The target was the RCK C-terminal domain of RB4869, an uncharacterized transporter from Rhodopirellula baltica. Its binding site spread across a set of strands and the helices and loops around them, offering a small hydrophobic patch bordered by charged side chains and exposed backbone.

Target sequence: GQSSAEIAESNSIGRRVVRIANPVVSGKRPSDIVAFADSPCQMSRVQREGRWRPTPPDYQFEIGDDVMLVGGASEIRRVSETLGE

The starting design was a helical minibinder of 73 residues: MTKKEIEKILKKLKLSKDAKEFHKEMKKYGYPESKIKEGFLTYVFLVVVEKLSAKEALELSIEKGKALKKMAN

Here is the predicted structure of the unmutated complex.
Amino acid sequence: GQSSAEIAESNSIGRRVVRIANPVVSGKRPSDIVAFADSPCQMSRVQREGRWRPTPPDYQFEIGDDVMLVGGASEIRRVSETLGE
Amino acid sequence: MTKKEIEKILKKLKLSKDAKEFHKEMKKYGYPESKIKEGFLTYVFLVVVEKLSAKEALELSIEKGKALKKMAN
């Protein structure tokens, strides 16, 4: 059975900023990263050079970008670990 | 934000047309109903909290559906 913490976590949607730091994803699109594509997590916005903007459809990761992940806490954690930091 | 809070905001904003469109597009990619409901709550969050347009939020959801269908092949 699920723990109370897991049940509470699955009942909420949040967002987290992640700094792209994993060289494995550099130059790839979010759809090319299985951990992201295979999850319900969304990437709503990206920031490069200090300005946040909606994620463009042809976005490719660069080390040092910040991205805004949206989803459940466990999904965000799993994707964050793949992308960096 | 809890799913109940998102559902309350959904009622207030009357996004029923957008909900039908989202549901139709997600069924097209073979999502089960439980996944469609979960994805729609994220979609509402994108529109209300992240201030994306309904079109932008739908496009992100469609792109994920396309990626999952491609991986299944």
């Amino acid at each position: 059975g699920q723990s109370s913490a897991e049940i509470a976590e699955s009942n909420s949607i949040g967002r987290r900023v992640v700094r792209i730091a994993n060289p494995v994803v550099s130059g790839k699109r979010p759809s090319d990263i299985v951990a992201f594509a295979d999850s319900p997590c969304q990437m709503s916005r990206v920031q490069r050079e200090g300005r946040w903007r909606p994620t463009p459809p042809d976005y490719q990761f660069e080390i040092g970008d910040d991205v805004m992940l949206v989803g459940g806490a466990s999904e965000i954690r799993r994707v964050s670990e793949t992308l960096g930091e | 934000m809890t799913k109940k809070e998102i559902e309350k905001i959904l009622k207030k904003l009357k996004l029923s047309k957008d909900a039908k469109e989202f549901h139709k597009e997600m069924k097209k990619y073979g999502y089960p109903e439980s996944k469609i409901k979960e994805g729609f709550l994220t979609y509402v969050f994108l529109v209300v909290v992240e201030k994306l347009s309904a079109k932008e939020a739908l496009e992100l959801s469609i792109e994920k559906g396309k990626a999952l269908k491609k991986m299944a092949n």

All structures and binding effects here were computed, and would need experiments to confirm them.

At the start, the binder's third helix laid Phe45 and Leu46 across the patch around target Ile13 and Val70, while its first and fourth helices reached the surrounding surface. Each step added mutations to the template, meaning the best design up to that point.

With threonine in place of Lys3 and serine in place of Glu50, the binder was predicted to bind less tightly. The variant could not be placed reliably, leaving only the old contacts to go on. Lys3 had hydrogen-bonded to the backbone of target Ser10 and Asn11. Glu50 had formed salt bridges with target Arg15 and Arg45 and a hydrogen bond with Ser44. A short, neutral serine cannot replace those bridges, although either mutation may have contributed.

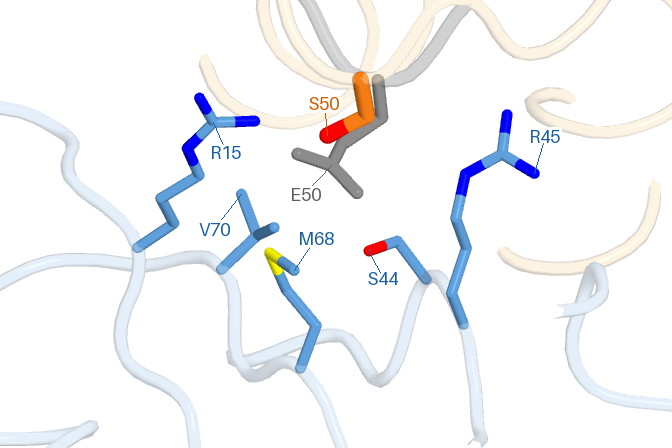
Serine in place of Glu50 near target Arg15, Ser44 and Arg45, with the old side chain gray, the new one orange and target residues blue. These views use one predicted model apiece and draw its polar contacts as dashes; the discussion ignores those that don't recur across predictions.

Judged against the template, the variant with leucine in place of Lys3 and tryptophan in place of Lys51 had a far looser predicted hold. Its position was also uncertain. Leucine lacks lysine's hydrogen-bonding amino group, and tryptophan added bulk to a loop position that had only grazed target Arg45. The two effects could not be separated.

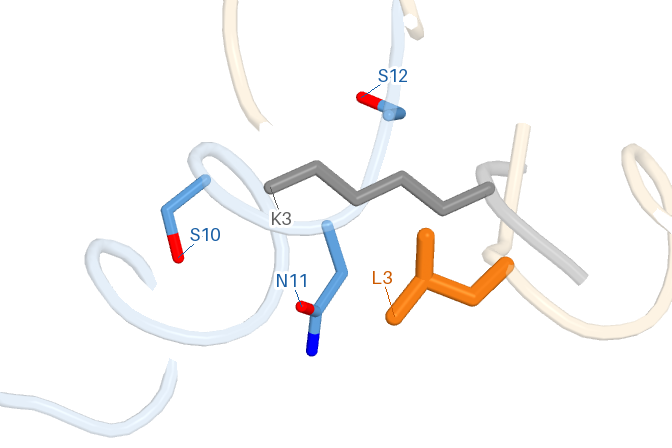
Leucine in place of Lys3, laid onto the earlier design's pose beside target Ser10, Asn11 and Ser12.

The outcome of glutamate in place of Lys17, tyrosine in place of Phe45 and arginine in place of Met71 was a computed gain in binding. Position 17 made no lasting contact before or after, and Tyr45 kept an aromatic ring against target Ile13, Gly14, Arg15 and Val70. Arg71 preserved methionine's contacts with target Val34, Ala37 and Asp38 while adding a salt bridge to Asp38. That bridge was a plausible source of the gain, but was never tested alone. All three mutations entered the template.

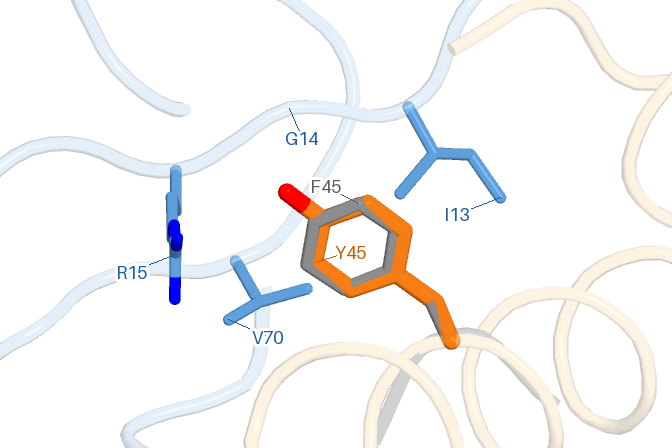
Tyrosine in place of Phe45, with target Ile13, Gly14, Arg15 and Val70.

With leucine in place of Tyr45 and methionine in place of Glu50, the modelled binder engaged the target far worse than the template did. No dependable arrangement emerged. Losing both the broad ring on the hydrophobic patch and the charge facing the target's arginines probably undermined the middle of the interface.

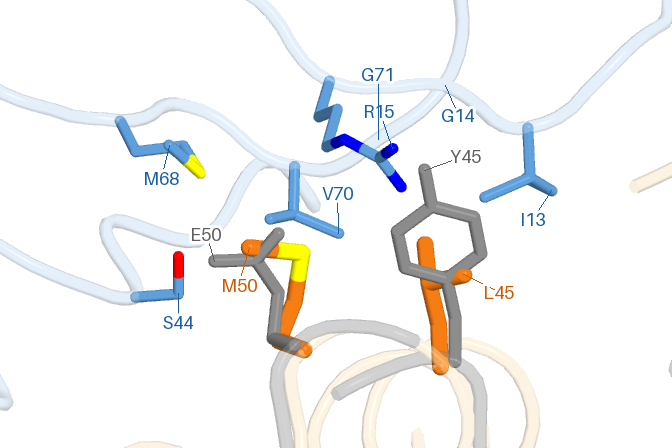
Methionine in place of Glu50 and leucine in place of Tyr45, near target Ile13, Arg15, Ser44 and Val70.

With leucine in place of Glu56, glutamate in place of Ala67 and serine in place of Leu68, the binder was expected to bind far less tightly. Glu56 had rested against target Pro54, Ala67 had skimmed target Ser31 and Ala37, and Leu68 had met target Asp38. The new contacts could not be established. An added acid near Asp38 may have been unwelcome, or the fourth helix may have been destabilized.

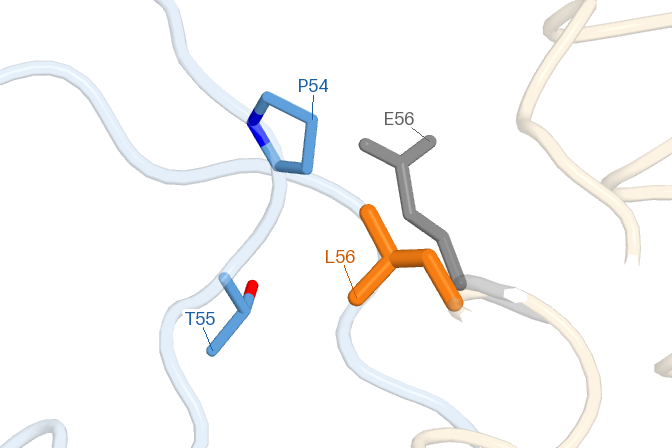
Leucine in place of Glu56, laid onto the earlier design's pose beside target Pro54 and Thr55.

Against the template, the predicted hold with asparagine in place of Leu13 was neither firmer nor looser. Neither side chain at this first-helix position touched the target consistently, and contacts elsewhere changed little. The mutation was not kept.

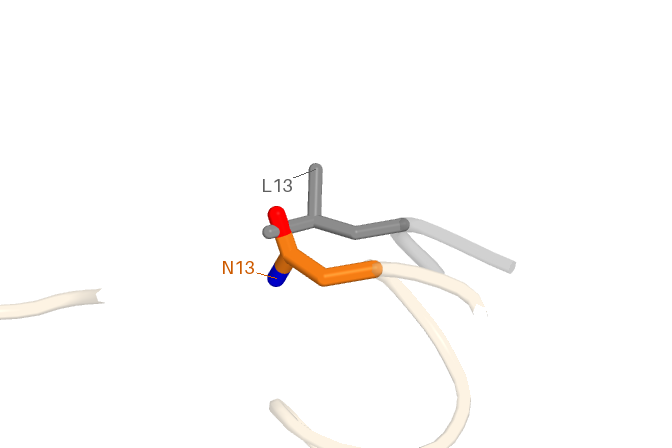
Asparagine in place of Leu13, with no target residue near enough to draw.

Lysine in place of Leu60, together with phenylalanine in place of Leu68, brought a predicted gain in binding. Leu60 had only brushed the target, whereas Lys60 hydrogen-bonded to the backbone of target Met43 and, through its own backbone, to target Gln42. An amino group suits exposed carbonyl oxygens, which may explain part of the gain. Phe68 gave up leucine's contact with target Asp38 and found no regular partner. Both mutations were carried forward.

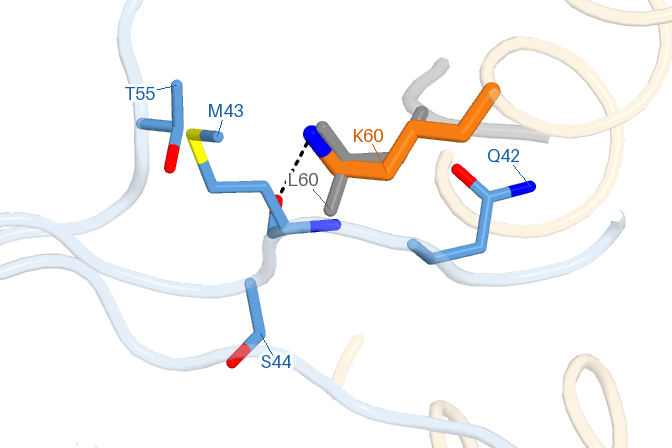
Lysine in place of Leu60, with target Gln42, Met43, Ser44 and Thr55.

With glutamine in place of Met1 and glutamate in place of Lys64, predicted engagement was far worse than the template's. The complex could not be modelled with confidence. Met1 had bonded to target Ile13 backbone to backbone, which glutamine could in principle also do. Lys64 had donated hydrogen bonds to the backbone of target Phe36, Ser39 and Cys41. Glutamate would face those carbonyls with a negative charge and no donor, making it the likelier cause.

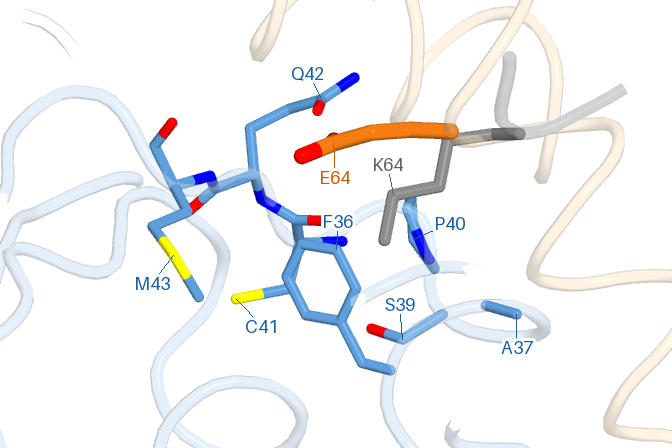
Glutamate in place of Lys64, laid onto the earlier design's pose near target Phe36, Ser39 and Cys41.

With phenylalanine in place of His23, the binder was predicted to bind more tightly, and this became the template. The contacts did not explain it. Neither residue engaged the target, and binder Lys3 even lost its interactions with target Asn11. Better packing within the binder was one possibility.

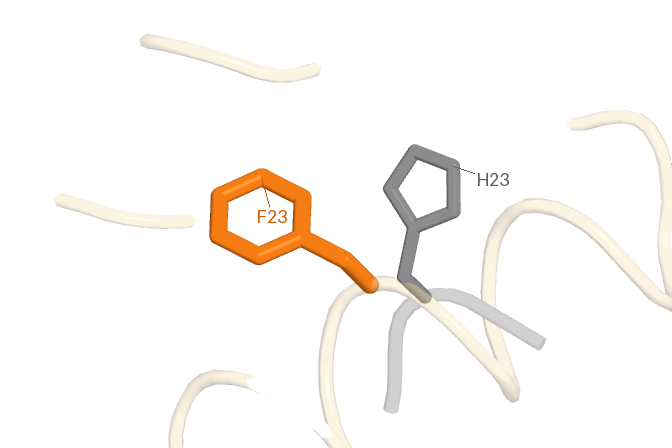
Phenylalanine in place of His23, with no target residue close enough to show.

Judged against this template, isoleucine in place of Thr42, methionine in place of Ser61 and leucine in place of Phe68 gave a looser computed hold. Thr42 had touched target Gln42 and Val70, while Ile42 met Ile13, Pro40, Gln42 and Gly71. Met61 leaned on target Gln42, and Leu68 on target Asp38. However, binder Lys35 and Glu38 lost their hydrogen bonds to the backbone of target Asp38 and Gly72, respectively, which may have outweighed the added packing.

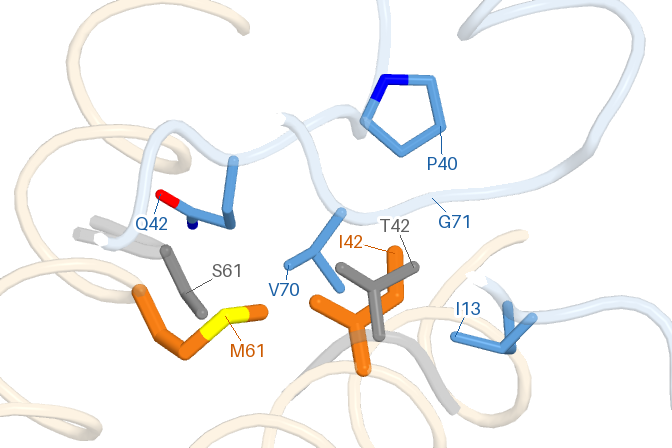
Isoleucine in place of Thr42 and methionine in place of Ser61, near target Ile13, Pro40, Gln42 and Val70.

The outcome of alanine in place of Leu41 and leucine in place of Phe68 was a predicted loss of binding. Leu41 had covered target Asn11 and Ile13, but alanine reached only Ile13, while Leu68 again met target Asp38. Thinner packing at position 41 probably contributed, though this step did not isolate it.

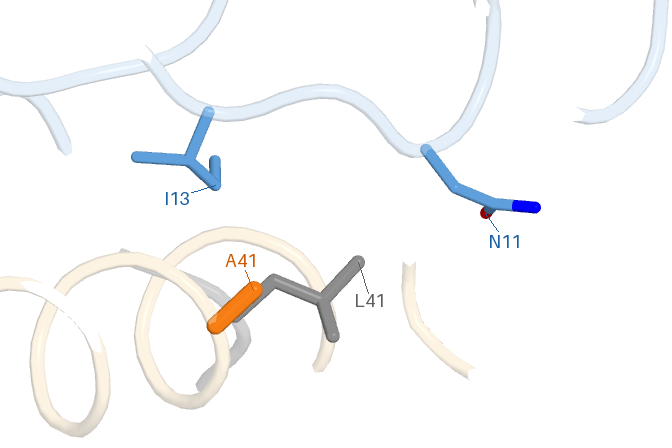
Alanine in place of Leu41, beside target Asn11 and Ile13.

With leucine in place of Thr42, the modelled binder engaged the target worse than the template did. Leucine kept target Val70 and reached Ile13 and Pro40, but left Gln42. As in the isoleucine variant, the hydrogen bonds from binder Lys35 and Glu38 disappeared, suggesting that a larger hydrophobic residue here disturbed the seating of the third helix.

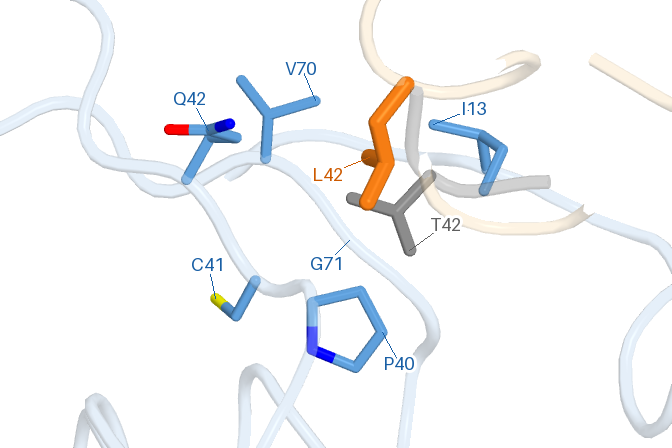
Leucine in place of Thr42, among target Ile13, Pro40, Gln42 and Val70.

With leucine in place of Phe68 on its own, the binder was expected to bind less tightly. Leucine regained the contact with target Asp38, but the backbone of binder Lys60 lost its hydrogen bond to target Gln42. Phenylalanine therefore mattered despite having no lasting target contact, perhaps by helping to position the fourth helix.

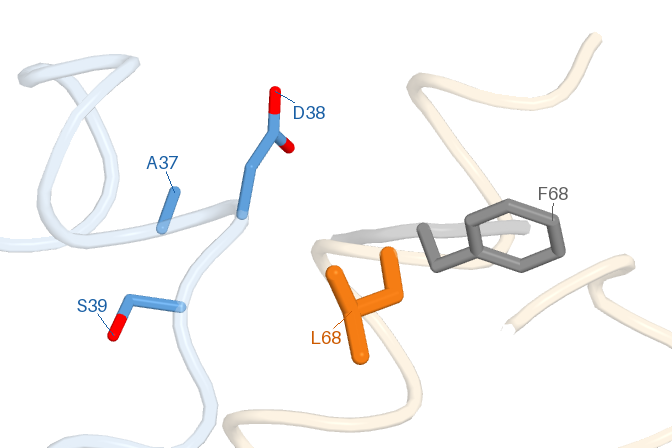
Leucine in place of Phe68, near target Ala37, Asp38 and Ser39.

Compared with the template, the variant with leucine in place of Tyr43, methionine in place of Ser61 and leucine in place of Phe68 had a far looser predicted hold. Positions 43 and 68 had no persistent target partner before or after, and position 61 still only grazed target Gln42. The contacts left so large a loss unexplained.

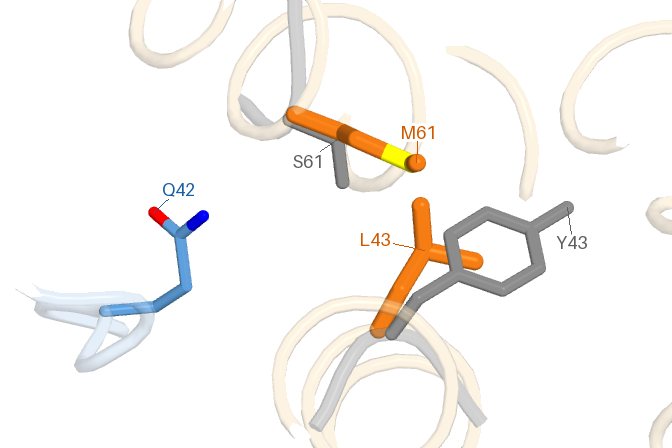
Methionine in place of Ser61 and leucine in place of Tyr43, with target Gln42.

The outcome of methionine in place of Ser61 alone was a large computed loss of binding. Where serine had scarcely reached target Gln42, methionine pressed against it, and the binder shifted. Binder Leu52 and Glu56 picked up target Pro54, but binder Lys35 and Glu38 lost their hydrogen bonds, and Glu38 also left target Pro40. The position seemed to have too little room for a long side chain.

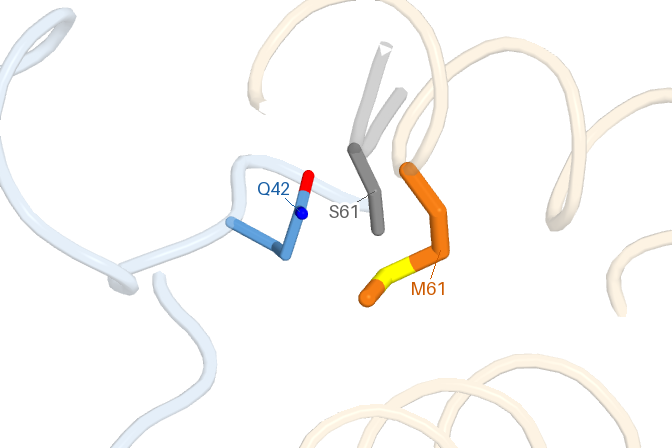
Methionine in place of Ser61, beside target Gln42.

With glutamate in place of Ala19 and lysine in place of Ile62, predicted engagement was worse than the template's. Neither position held a target contact, and the packing gained by binder Lys35 and Phe68 did not account for a loss. Putting charges at nonpolar positions may have unsettled the binder's fold.

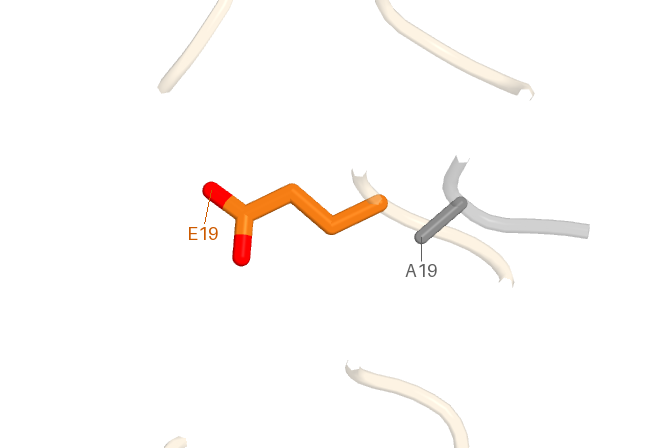
Glutamate in place of Ala19, with no target residue within drawing range.

With proline in place of Ser16 and leucine in place of Phe68, the binder was predicted to bind less tightly. Position 16 stayed out of the interface, while Leu68 touched target Asp38 and Ser39. Because that leucine had been unfavorable alone, the proline's effect remained unclear.

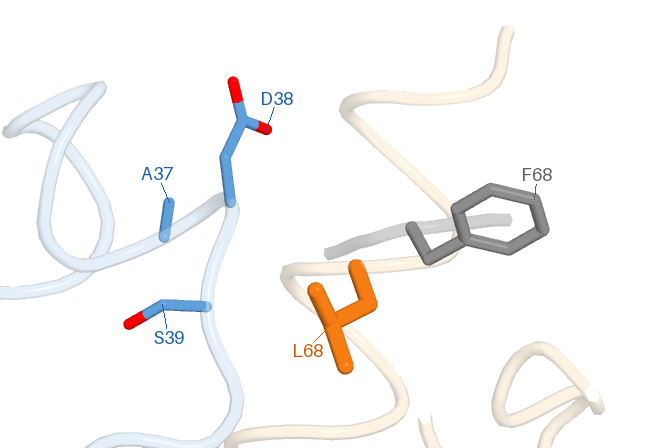
Leucine in place of Phe68, alongside target Ala37, Asp38 and Ser39.

The best design carried Glu17, Phe23, Tyr45, Lys60, Phe68 and Arg71. Its interface was confidently modelled, and it was predicted to bind far better than the starting design.

Final sequence: MTKKEIEKILKKLKLSEDAKEFFKEMKKYGYPESKIKEGFLTYVYLVVVEKLSAKEALEKSIEKGKAFKKRAN

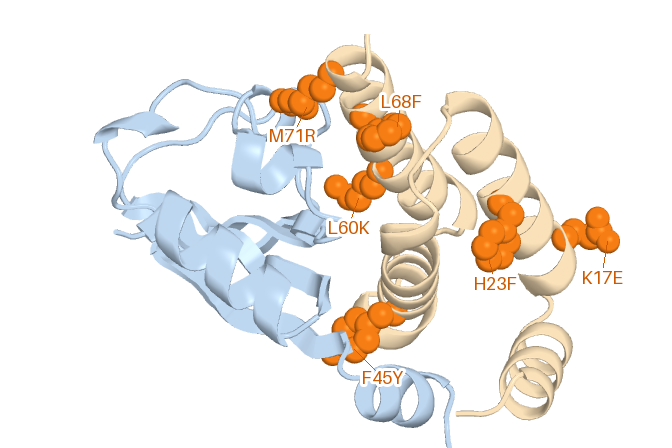
The whole final complex, with the target pale blue, the binder pale orange and the side chains that differ from the start as orange spheres.

Taken together, the predictions favored a third helix with an aromatic ring at position 45 and leucines at 41 and 46 over the target's Ile13 and Val70 patch, and with glutamate at 50 facing target Arg15 and Arg45. On the fourth helix they favored long, basic side chains: lysines at 60 and 64 for the target's exposed backbone, and arginine at 71 for target Asp38. These preferences rested on modelled contacts and combined mutations.

Single mutations gave more direct support for keeping binder Thr42 and Ser61 small, and for phenylalanine at 23 and 68, where the benefit seemed indirect. The predictions went against variants that removed the charge at 50 or reversed it at 64, and against extra hydrophobic bulk at 42 or 61, which tended to cost the hydrogen bonds from binder Lys35 and Glu38 to the target's backbone.